# Mutating a minibinder against GADD45 gamma

The target is growth arrest and DNA damage-inducible protein GADD45 gamma.

Target sequence: MTLEEIHSQEAMPETSDSSTTSSASASGTRMQSAGKALQELLVASQRRGCLTAGVYESAKLMNVDPDTVAFCVLAADEEDEGDIALQIHFTLIQAFCCENDIDIVRINDTQKLAAIVGAGEEAGEPRDLHCILITNPNEDAWKDPALDKLNLFCEESRNVNDWVPNIALPE

Starting binder: SMRAEIRRKFPQSFSMIDMLLDIVSKRSSEQAKRDFRMLSILKSTARALKRSDMSMEEILVLLIRLIRILKKMRRRILAQ

Folding the sequences together gives this model.
């Protein structure tokens, strides 16, 4: 079993019946609303200094201070599927979130993500945006309605067995 | 040393994974099925990590995370 099989297994097959056409329409609106909430959360979190970016930086934070992690975003493009080290990081991040009840989503467009949080042009090292952690180190010090909306989105997704749902960021 | 910790932590992780796989394989709940699948994936991931060409620092960071995840899974699984 390879790490690529892990990645493909998270794309839950669409087993929905055709009798749920109105549910599919409502699902598309849910997705659009979730995408907007995610953008708002990313902007607010970065402004407040509560955003950690990078798979390695995220792994360190999870080892040291896991209780501060409030939300997780994994981002990858199609060409990332062959990156074994990245797939190891993704698998451990997903397992960590699952076991610690941290809501987690996936984005398939790293360029839109970079446009929101910044690509990090300094020192010739681009910012690693494959994993973003949103933290709340002082519990209740920060309340964000966007985070609340995303937590509900993830809970609803789990009810239909979609444990790491995809979100499309707005244009 | 990082090398000594890595050499100790890999057998620790595999032993813990194998023990938990044995326990959940004897259960029929939907949670047990998910746990079995996750542990199988974590075992494959641990093997990939052991064969990787990552730095010792990165390997150790990931092993610490893996073992922490496994300890939390063990606590939950054994409480069932």
């Amino acid at each position: 079993m390879t790490l690529e099989e892990i990645h493909s297994q998270e794309a839950m097959p669409e087993t929905s019946d055709s009798s749920t056409t109105s549910s599919a329409s409502a699902s598309g609106t849910r997705m659009q609303s979730a995408g907007k909430a995610l953008q708002e959360l990313l902007v607010a979190s970065q402004r407040r200094g509560c955003l950690t970016a990078g798979v390695y930086e995220s792994a360190k934070l999870m080892n040291v201070d896991p209780d501060t992690v409030a939300f997780c975003v994994l981002a990858a493009d199609e060409e990332d599927e062959g990156d074994i080290a990245l797939q190891i990081h993704f698998t451990l991040i997903q397992a960590f979130c699952c076991e610690n009840d941290i809501d987690i989503v996936r984005i398939n467009d790293t360029q839109k993500l970079a446009a929101i949080v910044g690509a990090g042009e300094e020192a010739g090292e681009p910012r690693d945006l494959h994993c973003i952690l949103i933290t709340n180190p002082n519990e209740d010090a920060w309340k964000d309605p966007a985070l609340d909306k995303l937590n509900l989105f993830c809970e609803e997704s789990r009810n239909v067995n979609d444990w790491v749902p995809n979100i499309a960021l707005p244009e | 040393s990082m090398r000594a910790e890595i050499r100790r932590k890999f057998p620790q992780s595999f032993s813990m994974i194998d023990m938990l796989l044995d326990i959940v394989s004897k259960r029929s709940s939907e949670q047990a099925k998910r746990d079995f699948r996750m542990l199988s994936i974590l075992k494959s991931t641990a093997r990939a990590l052991k064969r990787s060409d990552m730095s010792m620092e990165e390997i150790l960071v990931l092993l610490i995370r893996l073992i922490r995840i496994l300890k939390k899974m063990r606590r939950r699984i054994l409480a069932q």

Every structure and effect described here is predicted by a structural model, and none has been verified by experiment.

## Step 1

The starting binder is the template, the best design so far. In its third helix, Ile69 packs against target Ala95 and Phe96, and Arg76 forms a salt bridge with target Glu99. What do p.Ile69Lys and p.Arg76Ile do together?

Prediction: The variant is far less likely to bind, and the model cannot place it confidently. Putting a charge on a nonpolar patch and removing a salt bridge could each be responsible. The template stays.

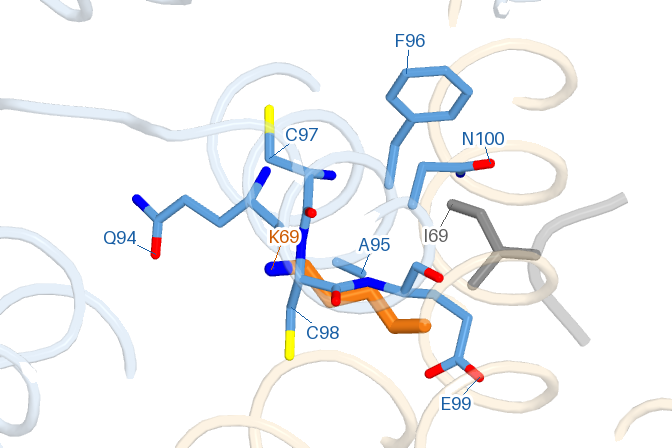
The p.Ile69Lys variant laid onto the template's pose near target Ala95, Phe96 and Glu99, with the old side chain gray, the new one orange and target residues blue. Each close-up shows one of several predicted models, with close polar atoms joined by dashes; the text goes by what most predictions agree on, which may be fewer bonds.

## Step 2

Binder Ile64, in helix 3, rests against target Asn63. How does p.Ile64Lys fare?

Prediction: The modelled chance of binding hardly moves, so Ile64 stays. Lysine only grazes Asn63, suggesting that this contact contributes little.

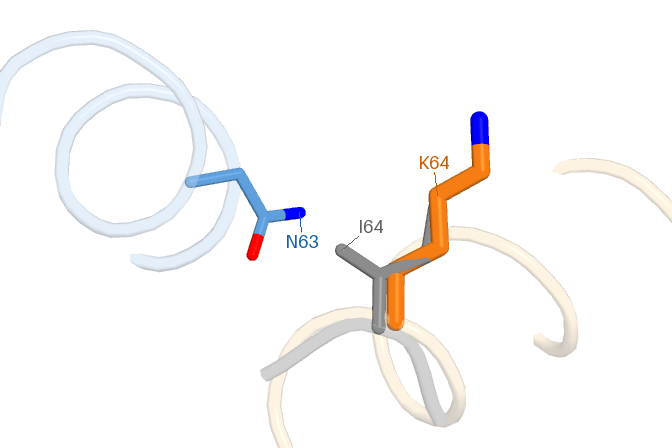
The p.Ile64Lys mutation beside target Asn63.

## Step 3

Also in helix 3, Glu58 lies against target Tyr56 and His89, hydrogen-bonding to the latter, while Leu66 touches target Leu92. What follows from p.Glu58Asp with p.Leu66Ala?

Prediction: Binding becomes much less likely by the model, which finds no reliable pose. Both side chains are shorter and may fall short of their partners, but their effects cannot be separated. Neither is kept.

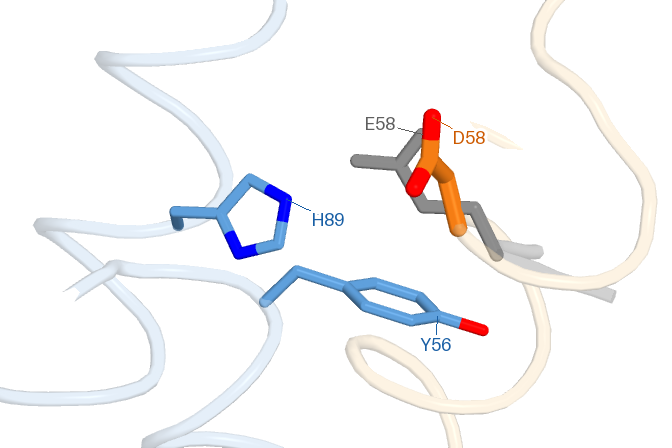
The p.Glu58Asp variant laid onto the template's pose, with target Tyr56 and His89.

## Step 4

Binder Ser13, in helix 1, has no stable target contact, and Ile41, in helix 2, just brushes target Thr91. What happens with p.Ser13Ala and p.Ile41Arg?

Prediction: By the model, this design is more likely to bind, and it becomes the template. Ala13 stays off the interface, whereas Arg41 packs against target Gln9 and Thr91 and hydrogen-bonds to Gln94. Binder Leu42 gains contact with target Ala95, and Glu58 stops packing on target His89. Arginine's long reach to polar neighbours is a plausible cause, though alanine could also help by stabilizing its helix.

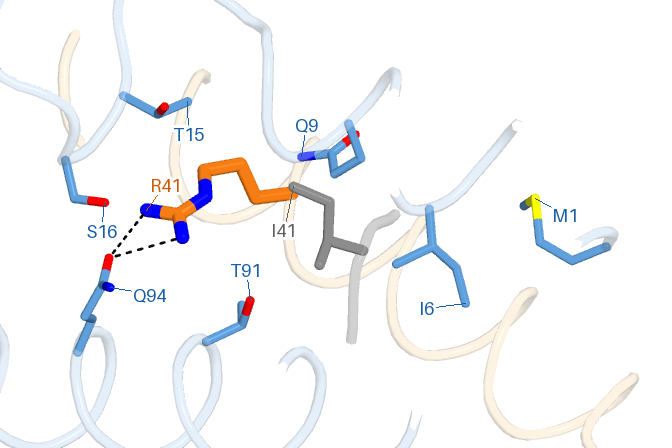
The p.Ile41Arg mutation among target Gln9, Thr91 and Gln94.

## Step 5

Binder Ile69 now sits against target Leu92, Ala95 and Phe96. What does p.Ile69Tyr do there?

Prediction: The model makes binding far less likely, so Ile69 remains. The pose shifts, and tyrosine touches only Phe96. Binder Leu42 loses target Ala95, and Arg65 loses target Leu92. The ring is probably too bulky for a site that suits a compact aliphatic side chain.

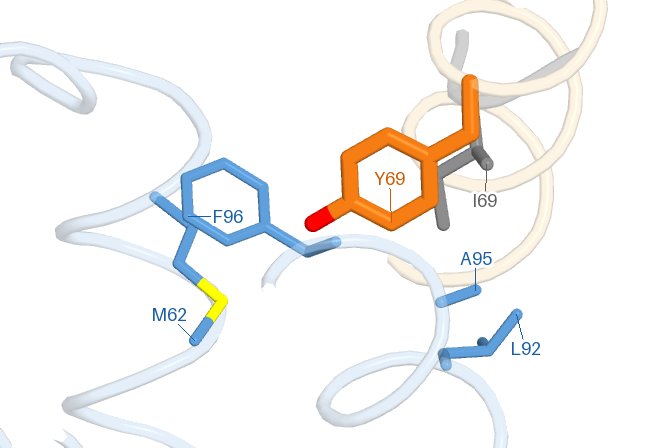
The p.Ile69Tyr mutation near target Leu92, Ala95 and Phe96.

## Step 6

Ser40, in binder helix 2, makes no lasting contact with the target. Does p.Ser40Asn matter?

Prediction: The variant is about as likely to bind by the model, and is not adopted. Asn40 has no steady partner either, as expected for a polar swap away from the interface. Elsewhere, binder Arg68 gains a hydrogen bond to target Asn63, without evident benefit.

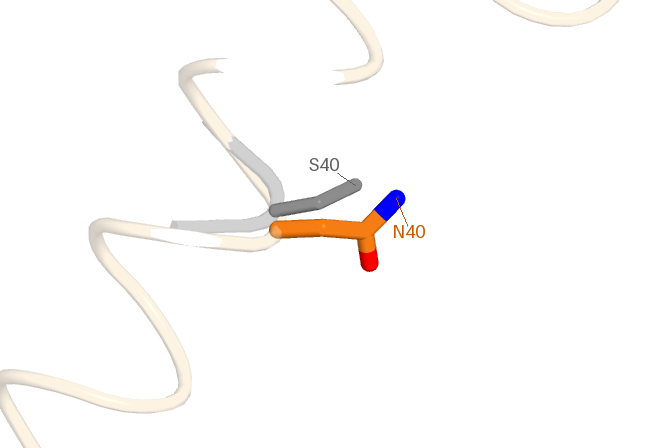
The p.Ser40Asn mutation, with no target residue close enough to draw.

## Step 7

Binder Leu42, in helix 2, packs against target Ala95. What is the effect of p.Leu42His?

Prediction: The computed likelihood of binding falls sharply, and no trustworthy pose emerges. A polar ring may fit poorly against Ala95, or disturb packing between the binder's own helices. The template keeps leucine.

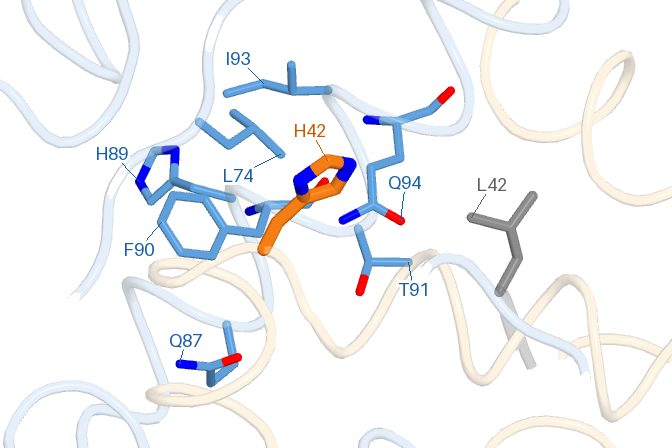
The p.Leu42His variant laid onto the template's pose, near target Phe90, Thr91 and Gln94.

## Step 8

One turn along, binder Thr45 meets target Ile88 and Thr91. How does the interface respond to p.Thr45Phe?

Prediction: This variant is much less likely to bind, by the model, and is dropped. Phenylalanine touches the same residues, but the pose moves and binder Leu49 loses target Ile88. The large ring probably props the helices apart.

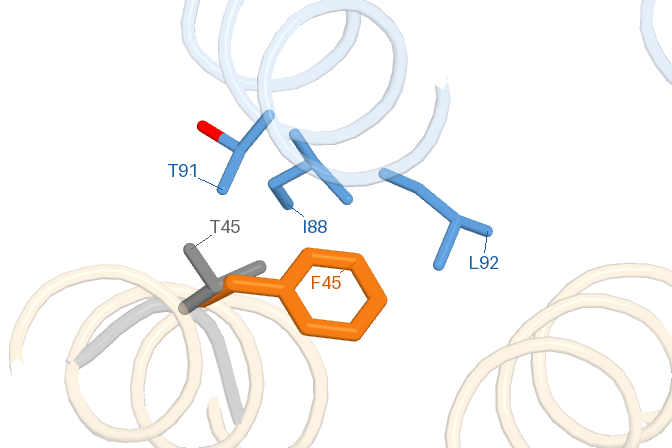
The p.Thr45Phe mutation against target Ile88, Thr91 and Leu92.

## Step 9

Next door in helix 2, Ser44 has no consistent target partner. What comes of p.Ser44Glu?

Prediction: Modelled binding is essentially unchanged, as is the template. Glutamate finds no steady partner either, so its charge presumably faces solvent. Binder Arg65 loses contact with target Leu92 at no apparent cost.

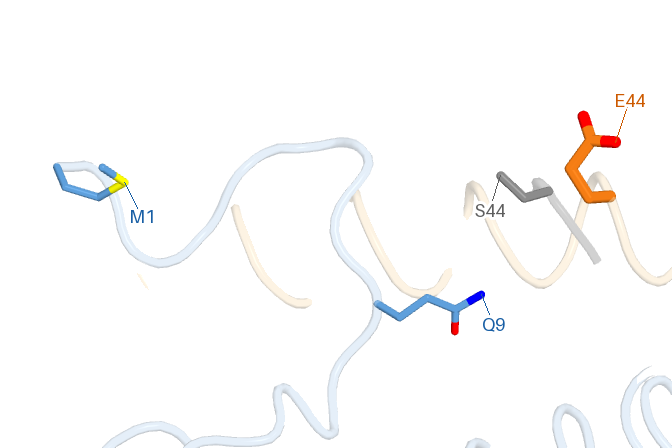
The p.Ser44Glu mutation, with target Met1 and Gln9.

## Step 10

Binder Arg41 touches target Gln9 and Thr91 and hydrogen-bonds to Gln94, while Arg76 pairs with target Glu99. What about p.Arg41Tyr with p.Arg76Asp?

Prediction: The model finds the pair far less likely to bind, and both arginines stay. Tyr41 holds no steady contact, and Asp76 puts a negative charge near Glu99. Binder Leu42 loses target Ala95, although Lys72 gains a hydrogen bond to the Glu99 backbone. Lost contacts and charge repulsion may both contribute.

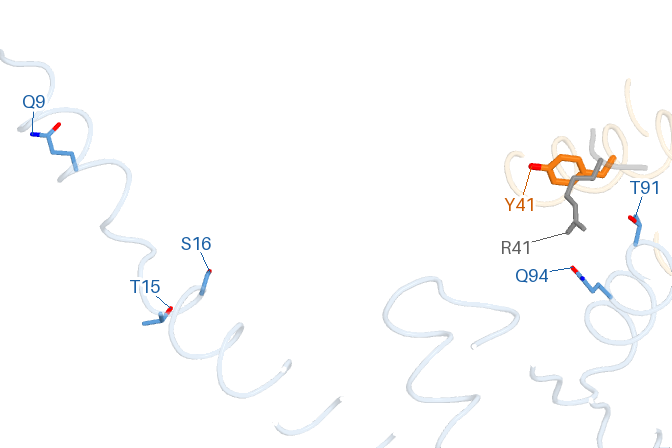
The p.Arg41Tyr mutation near target Gln9, Thr91 and Gln94.

## Step 11

Met54, in the loop between binder helices 2 and 3, leans on target Ala85. Where does p.Met54Gln lead?

Prediction: The design is neither more nor less likely to bind by the model, so Met54 stays. Glutamine scarcely reaches Ala85, and binder Arg68 gains a hydrogen bond to target Asn63. This edge of the interface seems to tolerate a polar side chain.

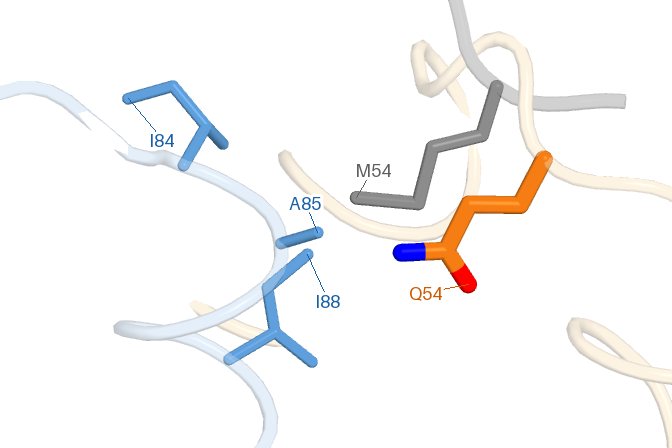
The p.Met54Gln mutation beside target Ile84, Ala85 and Ile88.

## Step 12

Binder Arg65, in helix 3, packs against target Ala59 and Leu92 and hydrogen-bonds to His89. What does p.Arg65Leu change?

Prediction: Binding becomes more likely by the model, and this variant is the new template. Leucine contacts target Ala59, Met62, Leu92 and Phe96, with a backbone hydrogen bond to Asn63. Binder Val61 gains packing on target Tyr56 and Lys60, and Ile64 on Asn63. This largely nonpolar pocket probably prefers an aliphatic side chain to a buried charge, even at the price of the His89 bond.

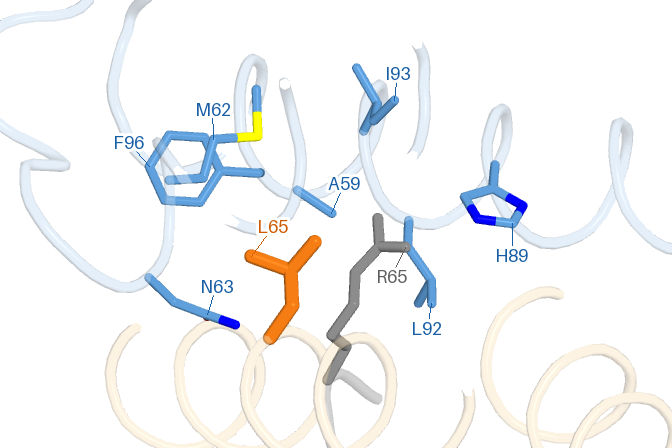
The p.Arg65Leu mutation among target Ala59, Met62, His89, Leu92 and Phe96.

## Step 13

On either side of that position, binder Ile64 touches target Asn63 and Leu66 touches target Leu92. How do p.Ile64His and p.Leu66Val fare together?

Prediction: The model sees little difference in the chance of binding, and neither is carried forward. His64 only skims Asn63. Val66 still meets Leu92, though binder Ile69 no longer does. Valine apparently supplies enough nonpolar surface at position 66.

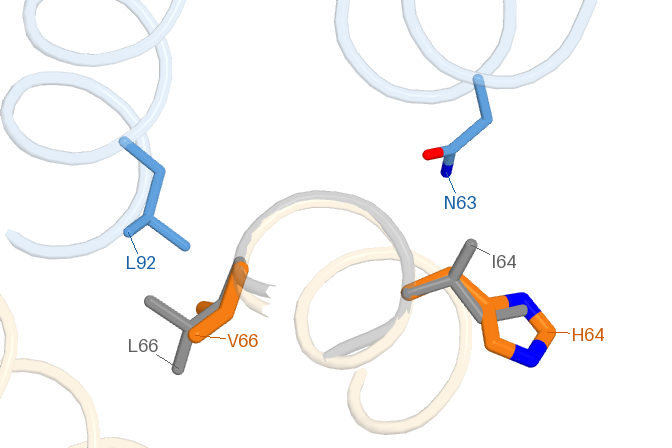
The p.Leu66Val and p.Ile64His mutations, with target Leu92 and Asn63.

## Step 14

Arg34, in binder helix 2, lies against target Trp163, a loop residue. What results from p.Arg34Thr?

Prediction: Binding is about as likely as before, by the model, and the template stands. Threonine has no stable target contact, and binder Arg41 loses its hydrogen bond to target Gln94. Neither interaction appears essential.

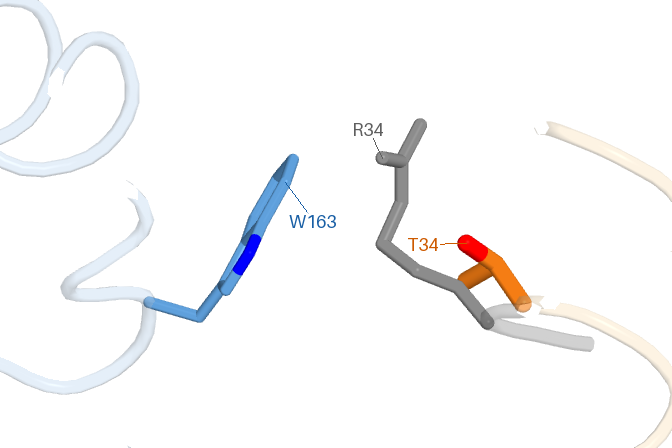
The p.Arg34Thr mutation near target Trp163.

## Step 15

Binder Val61, in helix 3, packs on target Tyr56, Ala59 and Lys60, with a backbone hydrogen bond to Asn63. Ile69 contacts target Leu92, Ala95 and Phe96. What happens with p.Val61Phe and p.Ile69Tyr?

Prediction: The modelled likelihood of binding drops steeply, and both are discarded. Phe61 keeps the packing partners but loses the hydrogen bond, while Tyr69 trades Leu92 for target Glu99. Binder Leu65 and Arg68 gain contacts with Asn63, but Met54, Glu58 and Ile64 lose theirs with target Ile88, Tyr56 and Asn63, respectively. Tyr69 alone was very unfavorable in step 5, so it could explain the drop, leaving Phe61's effect unknown.

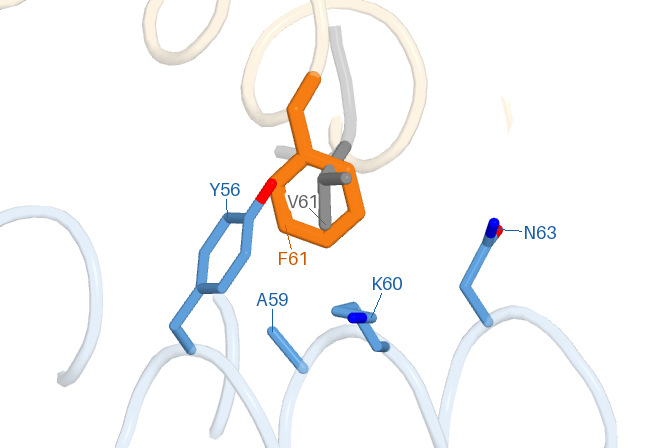
The p.Val61Phe mutation by target Tyr56, Ala59, Lys60 and Asn63.

## Step 16

Binder Met38, in helix 2, touches target Ala95, and Leu65 sits among target Ala59, Met62, Leu92 and Phe96. What do p.Met38Leu and p.Leu65Val do?

Prediction: By the model, the chance of binding holds roughly level, and the template is retained. Leu38 makes only a glancing contact with Ala95. Val65 keeps just Ala59 and the backbone hydrogen bond to target Asn63, and binder Arg41 loses its bond to target Gln94. Since valine copes with less packing, the gain in step 12 may owe more to removing arginine than to filling the pocket.

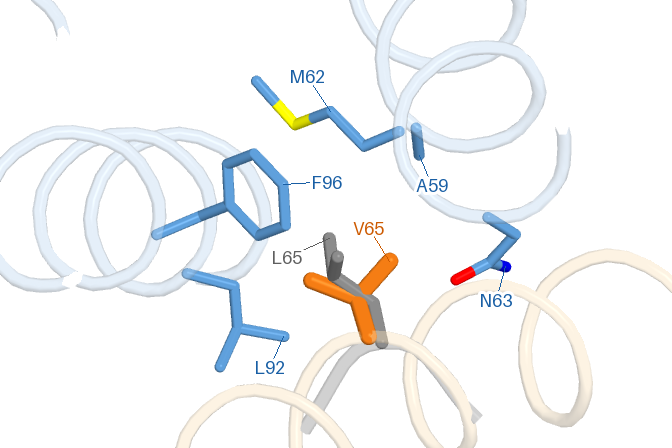
The p.Leu65Val mutation near target Ala59, Met62, Asn63, Leu92 and Phe96.

## Step 17

Binder Arg34 still rests on target Trp163. What is the effect of p.Arg34Trp?

Prediction: The variant is no more or less likely to bind, by the model, so Arg34 stays. Tryptophan contacts target Cys98 instead, and binder Arg41 again loses its bond to target Gln94. With arginine, threonine and tryptophan faring alike, this position seems permissive.

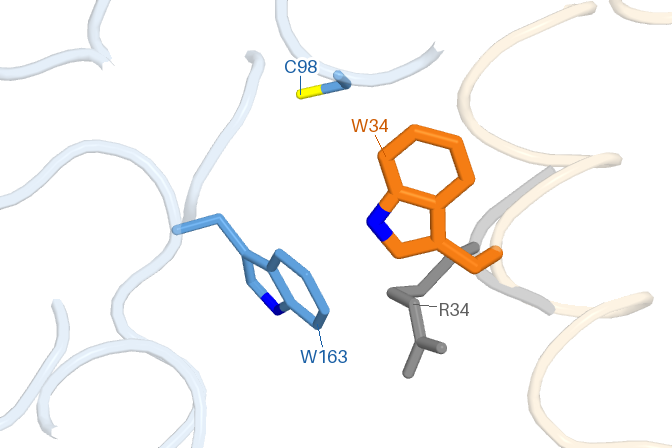
The p.Arg34Trp mutation, with target Cys98 and Trp163.

## What the target asks of a binder

The best design carries p.Ser13Ala, p.Ile41Arg and p.Arg65Leu. By the model, it is far more likely to bind than the starting binder, and its interface is confidently predicted.

Final binder: SMRAEIRRKFPQAFSMIDMLLDIVSKRSSEQAKRDFRMLSRLKSTARALKRSDMSMEEILVLLILLIRILKKMRRRILAQ

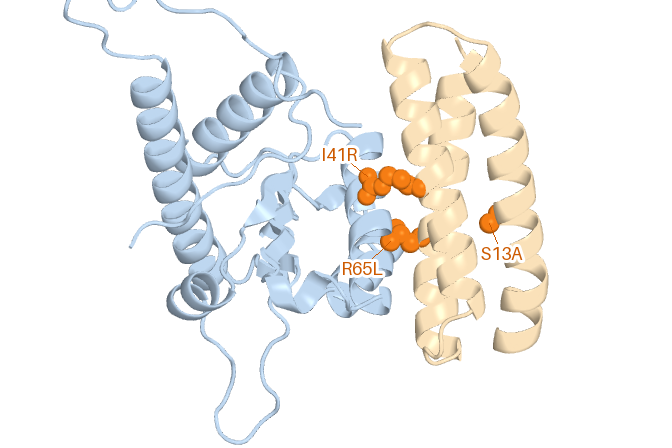
The whole final complex, with the target pale blue, the binder pale orange and the side chains that differ from the start as orange spheres.

The predictions favor modestly sized, uncharged side chains from binder helices 2 and 3 against the target's largely nonpolar helical face, formed by Ala59, Met62, Ile88, Leu92, Ala95 and Phe96. That means leucine or valine at binder positions 65 and 66, isoleucine at 69 and a small residue such as threonine at 45. Leucine is favored at 42, although it has no steady target contact in the final model. Binder Val61, Leu62, Ala48 and Leu49 extend the packing.

Around that core, the favored design uses long polar side chains: Arg41 by target Thr91 and Gln94, Lys72 by target Asn100, and Arg76 opposite target Glu99. The evidence here is weaker, since positions 41 and 76 change only alongside other mutations, Lys72 is untested, and the Gln94 bond seems dispensable. Binder positions 34, 40, 44, 54 and 64 tolerate the substitutions tried, without gaining from them.

The predictions argue against bulky aromatic rings at 45 and 69, histidine at 42 and arginine at 65. More tentatively, because these come from paired mutations, they discourage lysine at 69, shortening both Glu58 and Leu66 to aspartate and alanine, and placing a negative charge opposite target Glu99.